Interviewer: A helical tryptophan stands out at the heart of this site, among other aromatic residues. The target is a DUF4442 domain-containing protein from a Saprospiraceae bacterium, and its partner is an 89-residue minibinder.

Target: MAHPLLNPWKRRWYFLTRLPSLWFWGVRIESVDSDHCVIFLPHNWRSKNPFKSIYFSALCGAGELASGLLAQDHCYPNNVSMLVVEMEAKFHKKAVGGIRFRCDEGTRIAGAVGQAVATQTPQTCRVQVKGESGGHLSVELWVTWSFRARTK

Starting binder: SQFQRGLLDTFQEFFNVMKEIFDEVLGDNKKARKEMEDNYEKQKAFMKKAFEKHPGSEAEQMAAFWEALQGFIDFMRNLFLKNGIDPDS

Predicted starting complex, target first:
Amino acid sequence: MAHPLLNPWKRRWYFLTRLPSLWFWGVRIESVDSDHCVIFLPHNWRSKNPFKSIYFSALCGAGELASGLLAQDHCYPNNVSMLVVEMEAKFHKKAVGGIRFRCDEGTRIAGAVGQAVATQTPQTCRVQVKGESGGHLSVELWVTWSFRARTK
Amino acid sequence: SQFQRGLLDTFQEFFNVMKEIFDEVLGDNKKARKEMEDNYEKQKAFMKKAFEKHPGSEAEQMAAFWEALQGFIDFMRNLFLKNGIDPDS
Repeated sequence: MAHPLLNPWKRRWYFLTRLPSLWFWGVRIESVDSDHCVIFLPHNWRSKNPFKSIYFSALCGAGELASGLLAQDHCYPNNVSMLVVEMEAKFHKKAVGGIRFRCDEGTRIAGAVGQAVATQTPQTCRVQVKGESGGHLSVELWVTWSFRARTK
Repeated sequence: SQFQRGLLDTFQEFFNVMKEIFDEVLGDNKKARKEMEDNYEKQKAFMKKAFEKHPGSEAEQMAAFWEALQGFIDFMRNLFLKNGIDPDS
């Protein structure tokens, strides 16, 4: 399911009020469809913090968003709730400028969501989000989602 | 400081985006516009006072920024609701 056309001002309102940390960092959604999601996290004074850990926190937020938007496209039509239960990161190269995060695991997510509906029991799904900077893999994130079918 | 200026500029950016939303939804409502502008100035004054109180603590300055931001968000949600608009529907 492509990212639906939402009321433009309500979409901006949602981003400002529900995701203010991501807005603060300047995160942009570059593309979303049923299989893939691409998010950009810029390097700016807002995406760093005085303790030099802002990239880690921002990386987690961007990775959660990249996989979460993809999961939401599968969960919303099926009345399935979703919750992050684990996150893991592996750092490779220092970022050069901003980082582009990509999640390509729509099929695995759709499968887990379908199982949650079919079994009416919680299903977990560990998905990979890759962060690239300057044409090189900078960080790998693994986000474990729990999907639960809501009561009919 | 440069950090404090950055926070104030960022709060101004937030206000500008919120004002664009306001203009689209309630643009002709002069009373509501004044209420929005007054609250923005109140939150900005709160931030500036906190910056003066904690000039050497970026952590306290950042906390004040987030408190002001949340305060403005809460105000705007209520402003839309009392003018018949549910922005979360």

How do they meet?

Designer: That tryptophan is target W13. The binder's first and third helices and its tail cover it, along with target W9, L16, W23 and F24. Every structure and effect here comes from prediction, not measurement. Each candidate is compared with the baseline, the best design so far.

Interviewer: Binder V25, in the first helix, rests against target W9. What does V25A do?

Designer: The calculation is indifferent, so valine stays. Alanine still reaches W9, suggesting that a small side chain suffices.

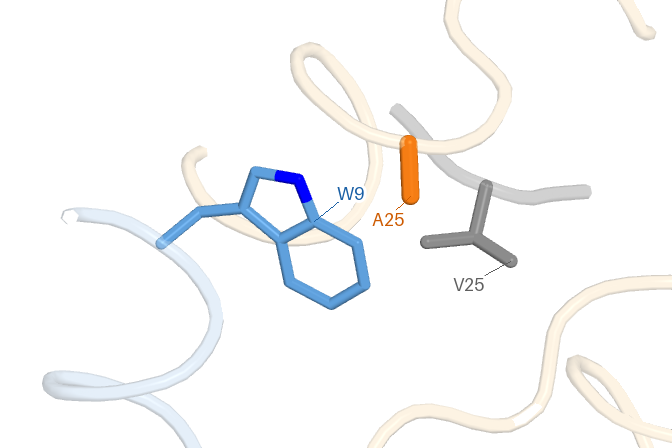
V25A beside target W9, with the old side chain gray, the new one orange and target residues blue. In every panel, a dashed line is a polar contact in that particular model; the discussion ignores those that don't recur across predictions.

Interviewer: And E24D+E58A+M62F? Binder E24 touches target W9 and pairs with target R12, E58 has no stable partner, and M62 meets target F24.

Designer: This candidate is disfavored. The shorter D24 only grazes its partners, and although F62 keeps F24, binder L7 and W66 lose it. Either the missing salt bridge or crowding around F24 could be responsible.

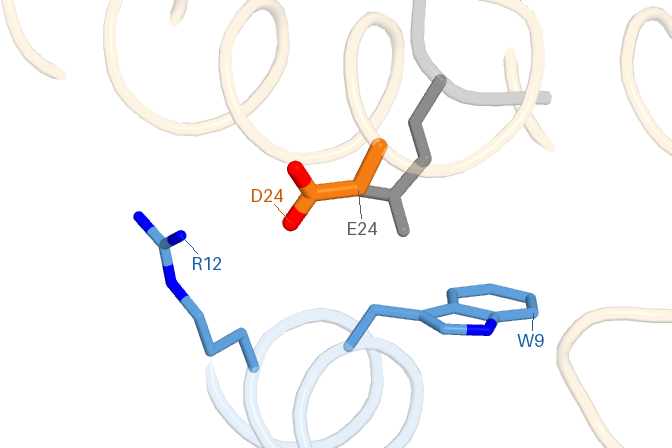
E24D with target W9 and R12.

Interviewer: In F14Y+E20L+E24Q, binder F14 starts against target L16 and W23, and both glutamates form salt bridges to target R12. What happens?

Designer: It comes out level with the baseline. The tyrosine keeps both contacts and hydrogen-bonds to the L16 backbone, while both salt bridges vanish. Gains may offset losses, or those bridges may matter little.

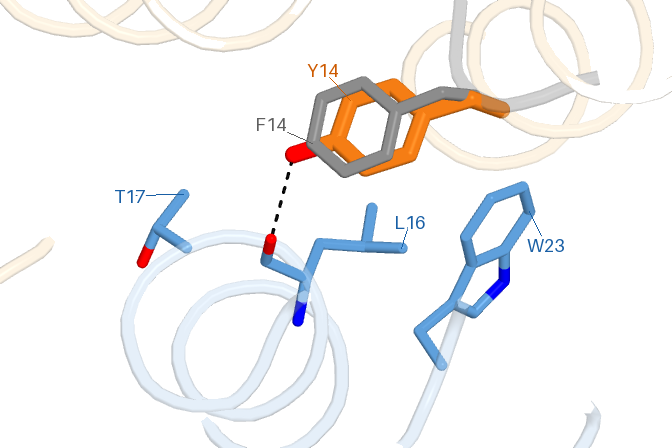
F14Y with target L16, T17 and W23.

Interviewer: What about F14L alone, replacing that ring against target L16 and W23?

Designer: The calculation has no preference. Leucine touches both residues, and binder L69 now reaches W23 too, so this hydrophobic spot apparently needs no aromatic ring.

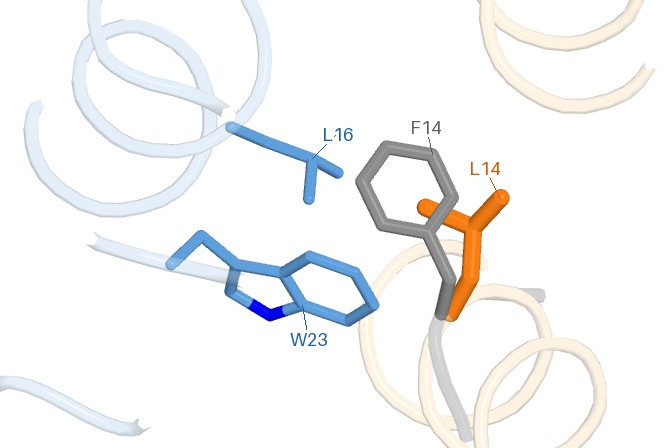
F14L with target L16 and W23.

Interviewer: M18K+E20N+R77E changes two binder residues lying on target W13, plus E20, the partner of target R12. How does it fare?

Designer: It is strongly disfavored, and the binder cannot be placed reliably. Putting lysine's charge on a hydrophobic surface is a plausible cause, but there are no dependable contacts to check that against.

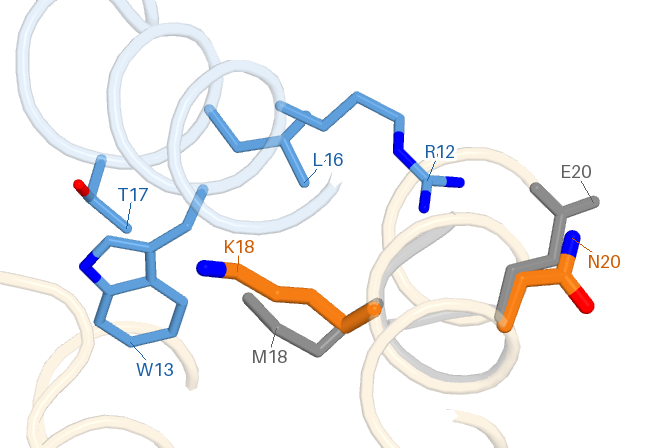
M18K+E20N laid onto the baseline's pose, with target R12, W13, L16 and T17.

Interviewer: And M18F+E20L+D88T? Binder M18 contacts target W13, E20 pairs with target R12, and D88, in the tail, hydrogen-bonds to W13.

Designer: The calculation disfavors it. F18 spreads across target W13, L16 and T17, but both R12 salt bridges go, as do tail hydrogen bonds to target W13 and K10. The extra packing may not repay those polar losses.

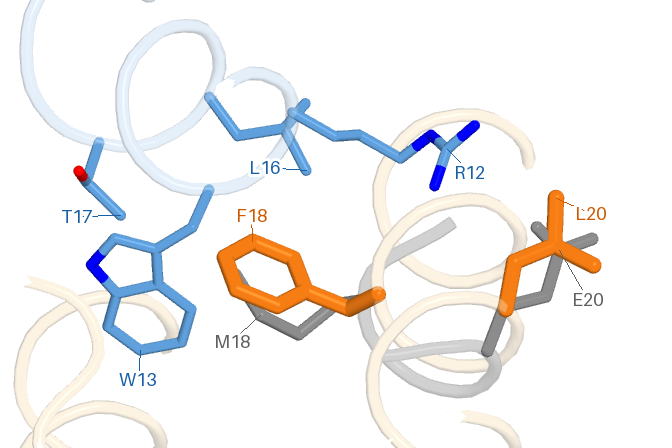
M18F+E20L with target R12, W13, L16 and T17.

Interviewer: Consider T10D+E13I+W66L. Binder T10 sits on target W23 and F24, E13 meets target W23 and R46, and W66, in the third helix, covers target P20, S21 and F24.

Designer: That is heavily disfavored, with no trustworthy arrangement of the complex. It puts a charge beside aromatic rings, removes an acid from a salt bridge and shrinks a large hydrophobic residue. Any of these might do the damage.

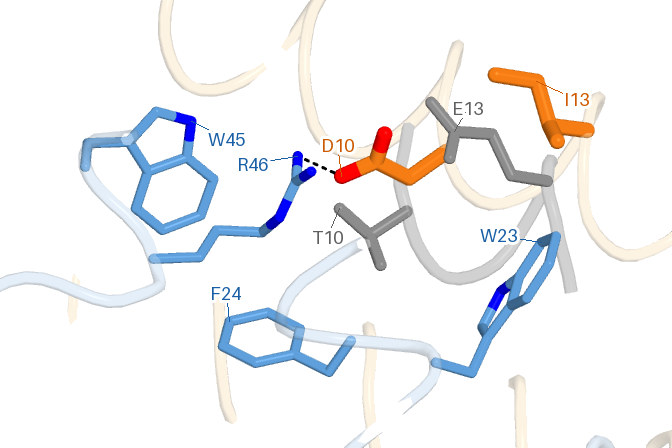
T10D+E13I with target W23, F24, W45 and R46.

Interviewer: What of L7I+V25Y+D86Q? Binder L7 touches target F24, V25 touches target W9, and D86 just brushes target K10.

Designer: The result is essentially unchanged. Y25 keeps W9 and Q86 makes a backbone hydrogen bond with K10, while I7 leaves F24 and some other contacts drop out. Position 25 seems tolerant of both small and large side chains.

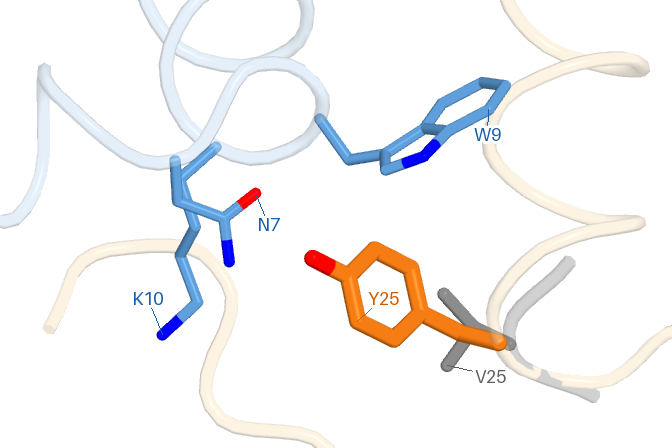
V25Y with target N7, W9 and K10.

Interviewer: L7P+F14Y+F80K alters binder L7 on target F24, F14 on target L16 and W23, and F80 on target W13. What follows?

Designer: It is disfavored by the calculation. The binder adopts a different pose, with P7 on target W45, its new tyrosine on target T17 and W23, and K80 hydrogen-bonded to the target's own Y14. Since F14Y is tolerated in another combination, I suspect the helix-disrupting proline or the loss of a ring against W13.

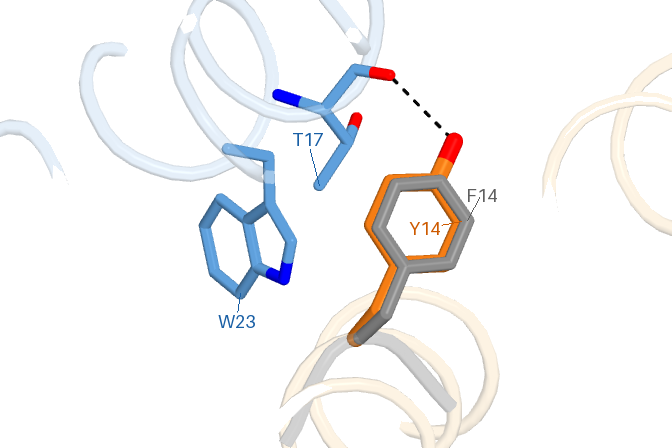
F14Y with target T17 and W23, the old binder laid onto the new pose.

Interviewer: And G6L+F14L+D88H? Binder G6 hardly reaches target W45, F14 lies on target L16 and W23, and D88 bonds to target W13.

Designer: It is neither favored nor disfavored. L6 settles on W45, L14 keeps both partners, and H88 hydrogen-bonds to target W13 and R18. Packing lost elsewhere, on target S21, W23 and F24, may cancel the gains.

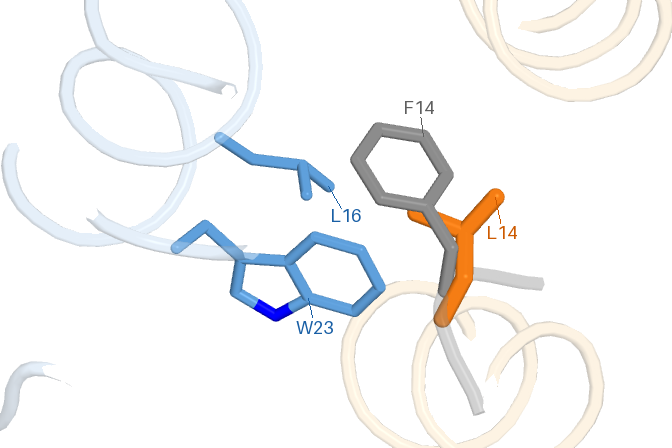
F14L beside target L16 and W23.

Interviewer: F14I+E20Q+D88N revisits binder F14 on target L16 and W23, E20 on target R12, and D88 on target W13. What is the verdict?

Designer: The calculation disfavors it sharply and settles on no reliable pose. Isoleucine branches near the backbone and may fit this helical position less well than leucine or tyrosine, but the other substitutions cannot be excluded.

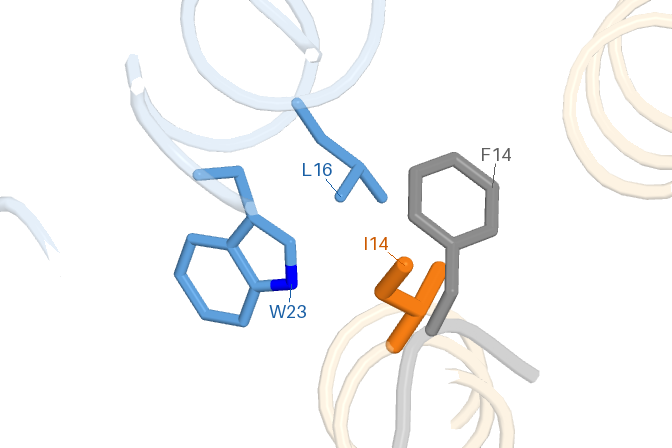
F14I with target L16 and W23.

Interviewer: Binder R77 leans on target W13. What does R77E do by itself?

Designer: It makes little difference, so the starting design remains the baseline. E77 still touches W13 and pairs with target R18, while tail hydrogen bonds are lost. This substitution alone therefore seems not to explain the large drop with M18K+E20N+R77E.

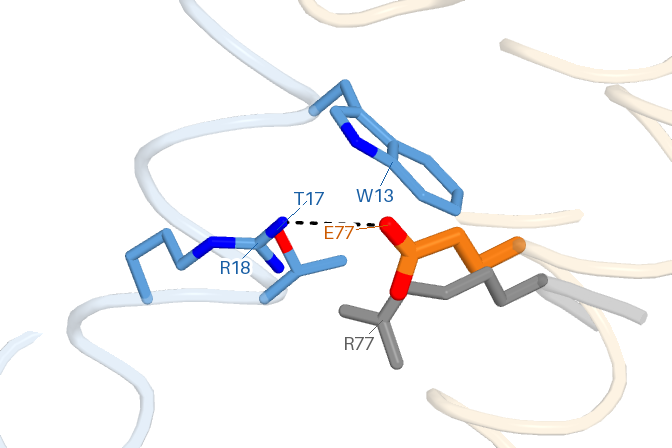
R77E with target W13, T17 and R18.

Interviewer: What about G6R, where the binder's first helix only skims target W45?

Designer: It is favored by the calculation and becomes the baseline. R6 lies against W45, although binder L7 loses target F24. Arginine can make a cation–π interaction with tryptophan and suits a helix better than glycine. Leucine also reaches W45 without a net gain, so charge may matter, though that candidate carries other substitutions.

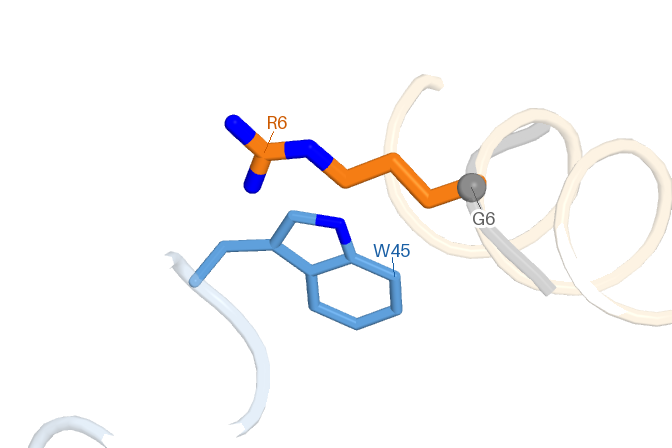
G6R with target W45.

Interviewer: On that baseline comes F14L+V17Y+L69R. Binder F14 contacts target L16 and W23, V17 contacts target L16, and L69, in the third helix, grazes target P20 and W23.

Designer: The calculation favors it, and all three carry forward. L14 keeps its partners. Y17 spans target R12, L16, W23 and R28 and hydrogen-bonds to the R12 backbone, while R69 lies on P20 and W23 and bonds to the L16 backbone. Binder E20 loses its salt bridge. Since F14L alone is neutral in the starting design, the gain probably involves the longer side chains, which combine packing with a polar tip.

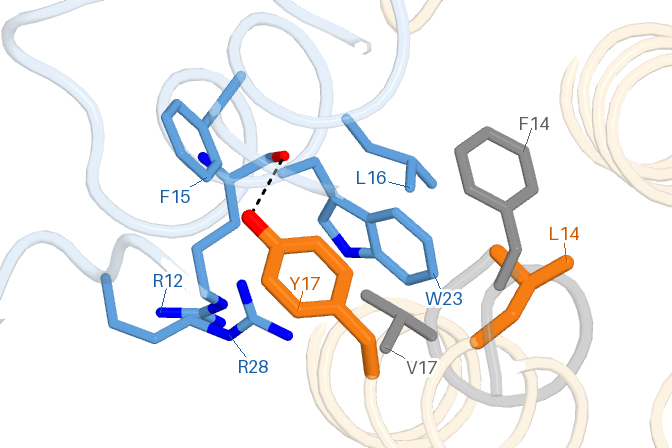
V17Y+F14L with target R12, F15, L16, W23 and R28.

Interviewer: R6G+L14F+R69L leaves only V17Y on the original sequence. Binder R6 currently touches target W45, L14 touches target L16 and W23, and R69 engages target L16, P20 and W23. How does it compare?

Designer: It is strongly disfavored, so the baseline stands. F14 keeps both partners, but G6 scarcely reaches W45, L69 has no lasting contact, and binder Y17 loses target R28. The tyrosine apparently cannot sustain the improvement alone, though the three reversals are not separated.

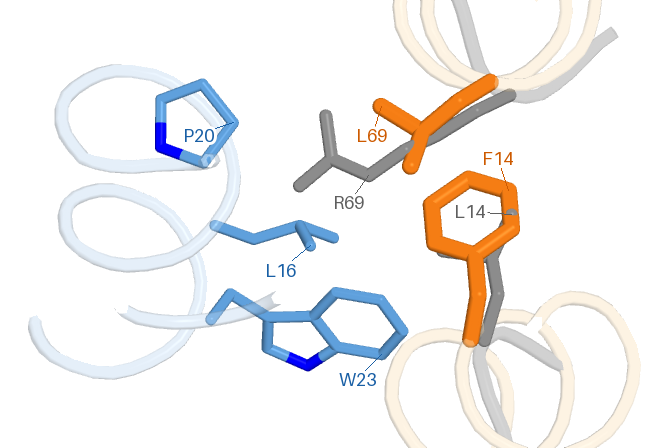
L14F+R69L with target L16, P20 and W23.

Interviewer: And L7Q+E13D+F65L? Binder L7 now rests on target W45, E13 pairs with target R28 and R46, and F65 meets target F24.

Designer: The calculation rates it about equal, and it is not kept. Q7 retains W45, D13 retains only R46, and L65 almost loses F24. New packing by binder M62 on W45 and binder W66 on target W23 may compensate.

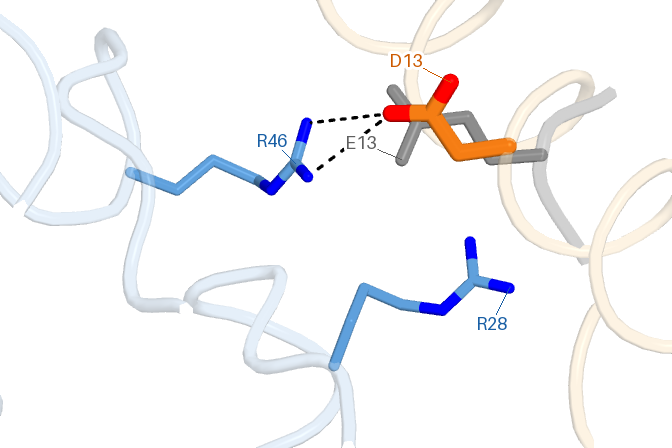
E13D with target R28 and R46.

Interviewer: In R5S+F11L+M18I, binder R5 and F11 have no persistent target contact, while M18 touches target W13 and L16. What happens?

Designer: This candidate is favored and becomes the baseline. I18 keeps only L16, binder I21 regains target W9, and S5 and L11 stay off the interface. The contacts do not clearly explain the gain; the first helix may simply sit better.

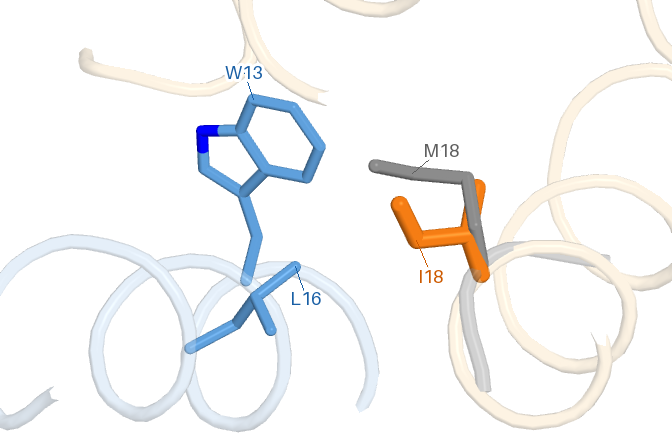
M18I with target W13 and L16.

Interviewer: Which design is best overall?

Designer: The one carrying R5S+G6R+F11L+F14L+V17Y+M18I+L69R. The calculation favors it over the start by a wide margin, and its interface is predicted with confidence.

Final binder: SQFQSRLLDTLQELFNYIKEIFDEVLGDNKKARKEMEDNYEKQKAFMKKAFEKHPGSEAEQMAAFWEARQGFIDFMRNLFLKNGIDPDS

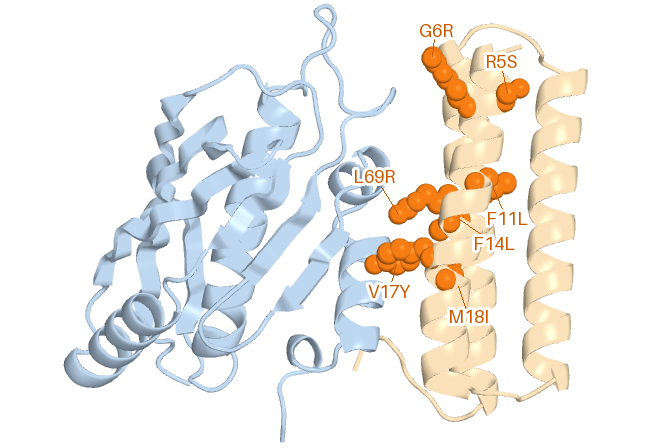
The final complex, with the target pale blue, the binder pale orange and side chains that differ from the start as orange spheres.

Interviewer: So what does this target want from a binder?

Designer: The predictions favor broad coverage of its aromatic surface, with long side chains whose polar tips can reach the backbone. On the binder, that means arginine at 6 against target W45, together with tyrosine at 17 and arginine at 69 around target L16 and W23. Leucine suits position 14, and a moderately sized hydrophobic residue suits 18.

The rest of the modelled interface is largely inherited. Binder T10, M62, F65 and W66 cover target F24, while binder I21, I73, M76, R77, F80 and P87 surround target W13. Acids at binder 13 and 24 pair with target R46 and R12. Position 25 accepts varied sizes, and 77 accepts either charge.

The predictions disfavor combinations that put charge at binder 10, 18 or 80, proline at 7, isoleucine at 14, phenylalanine at 18 or 62, or leucine at 66. Each warning comes from grouped substitutions, so it marks a risk without proving a cause.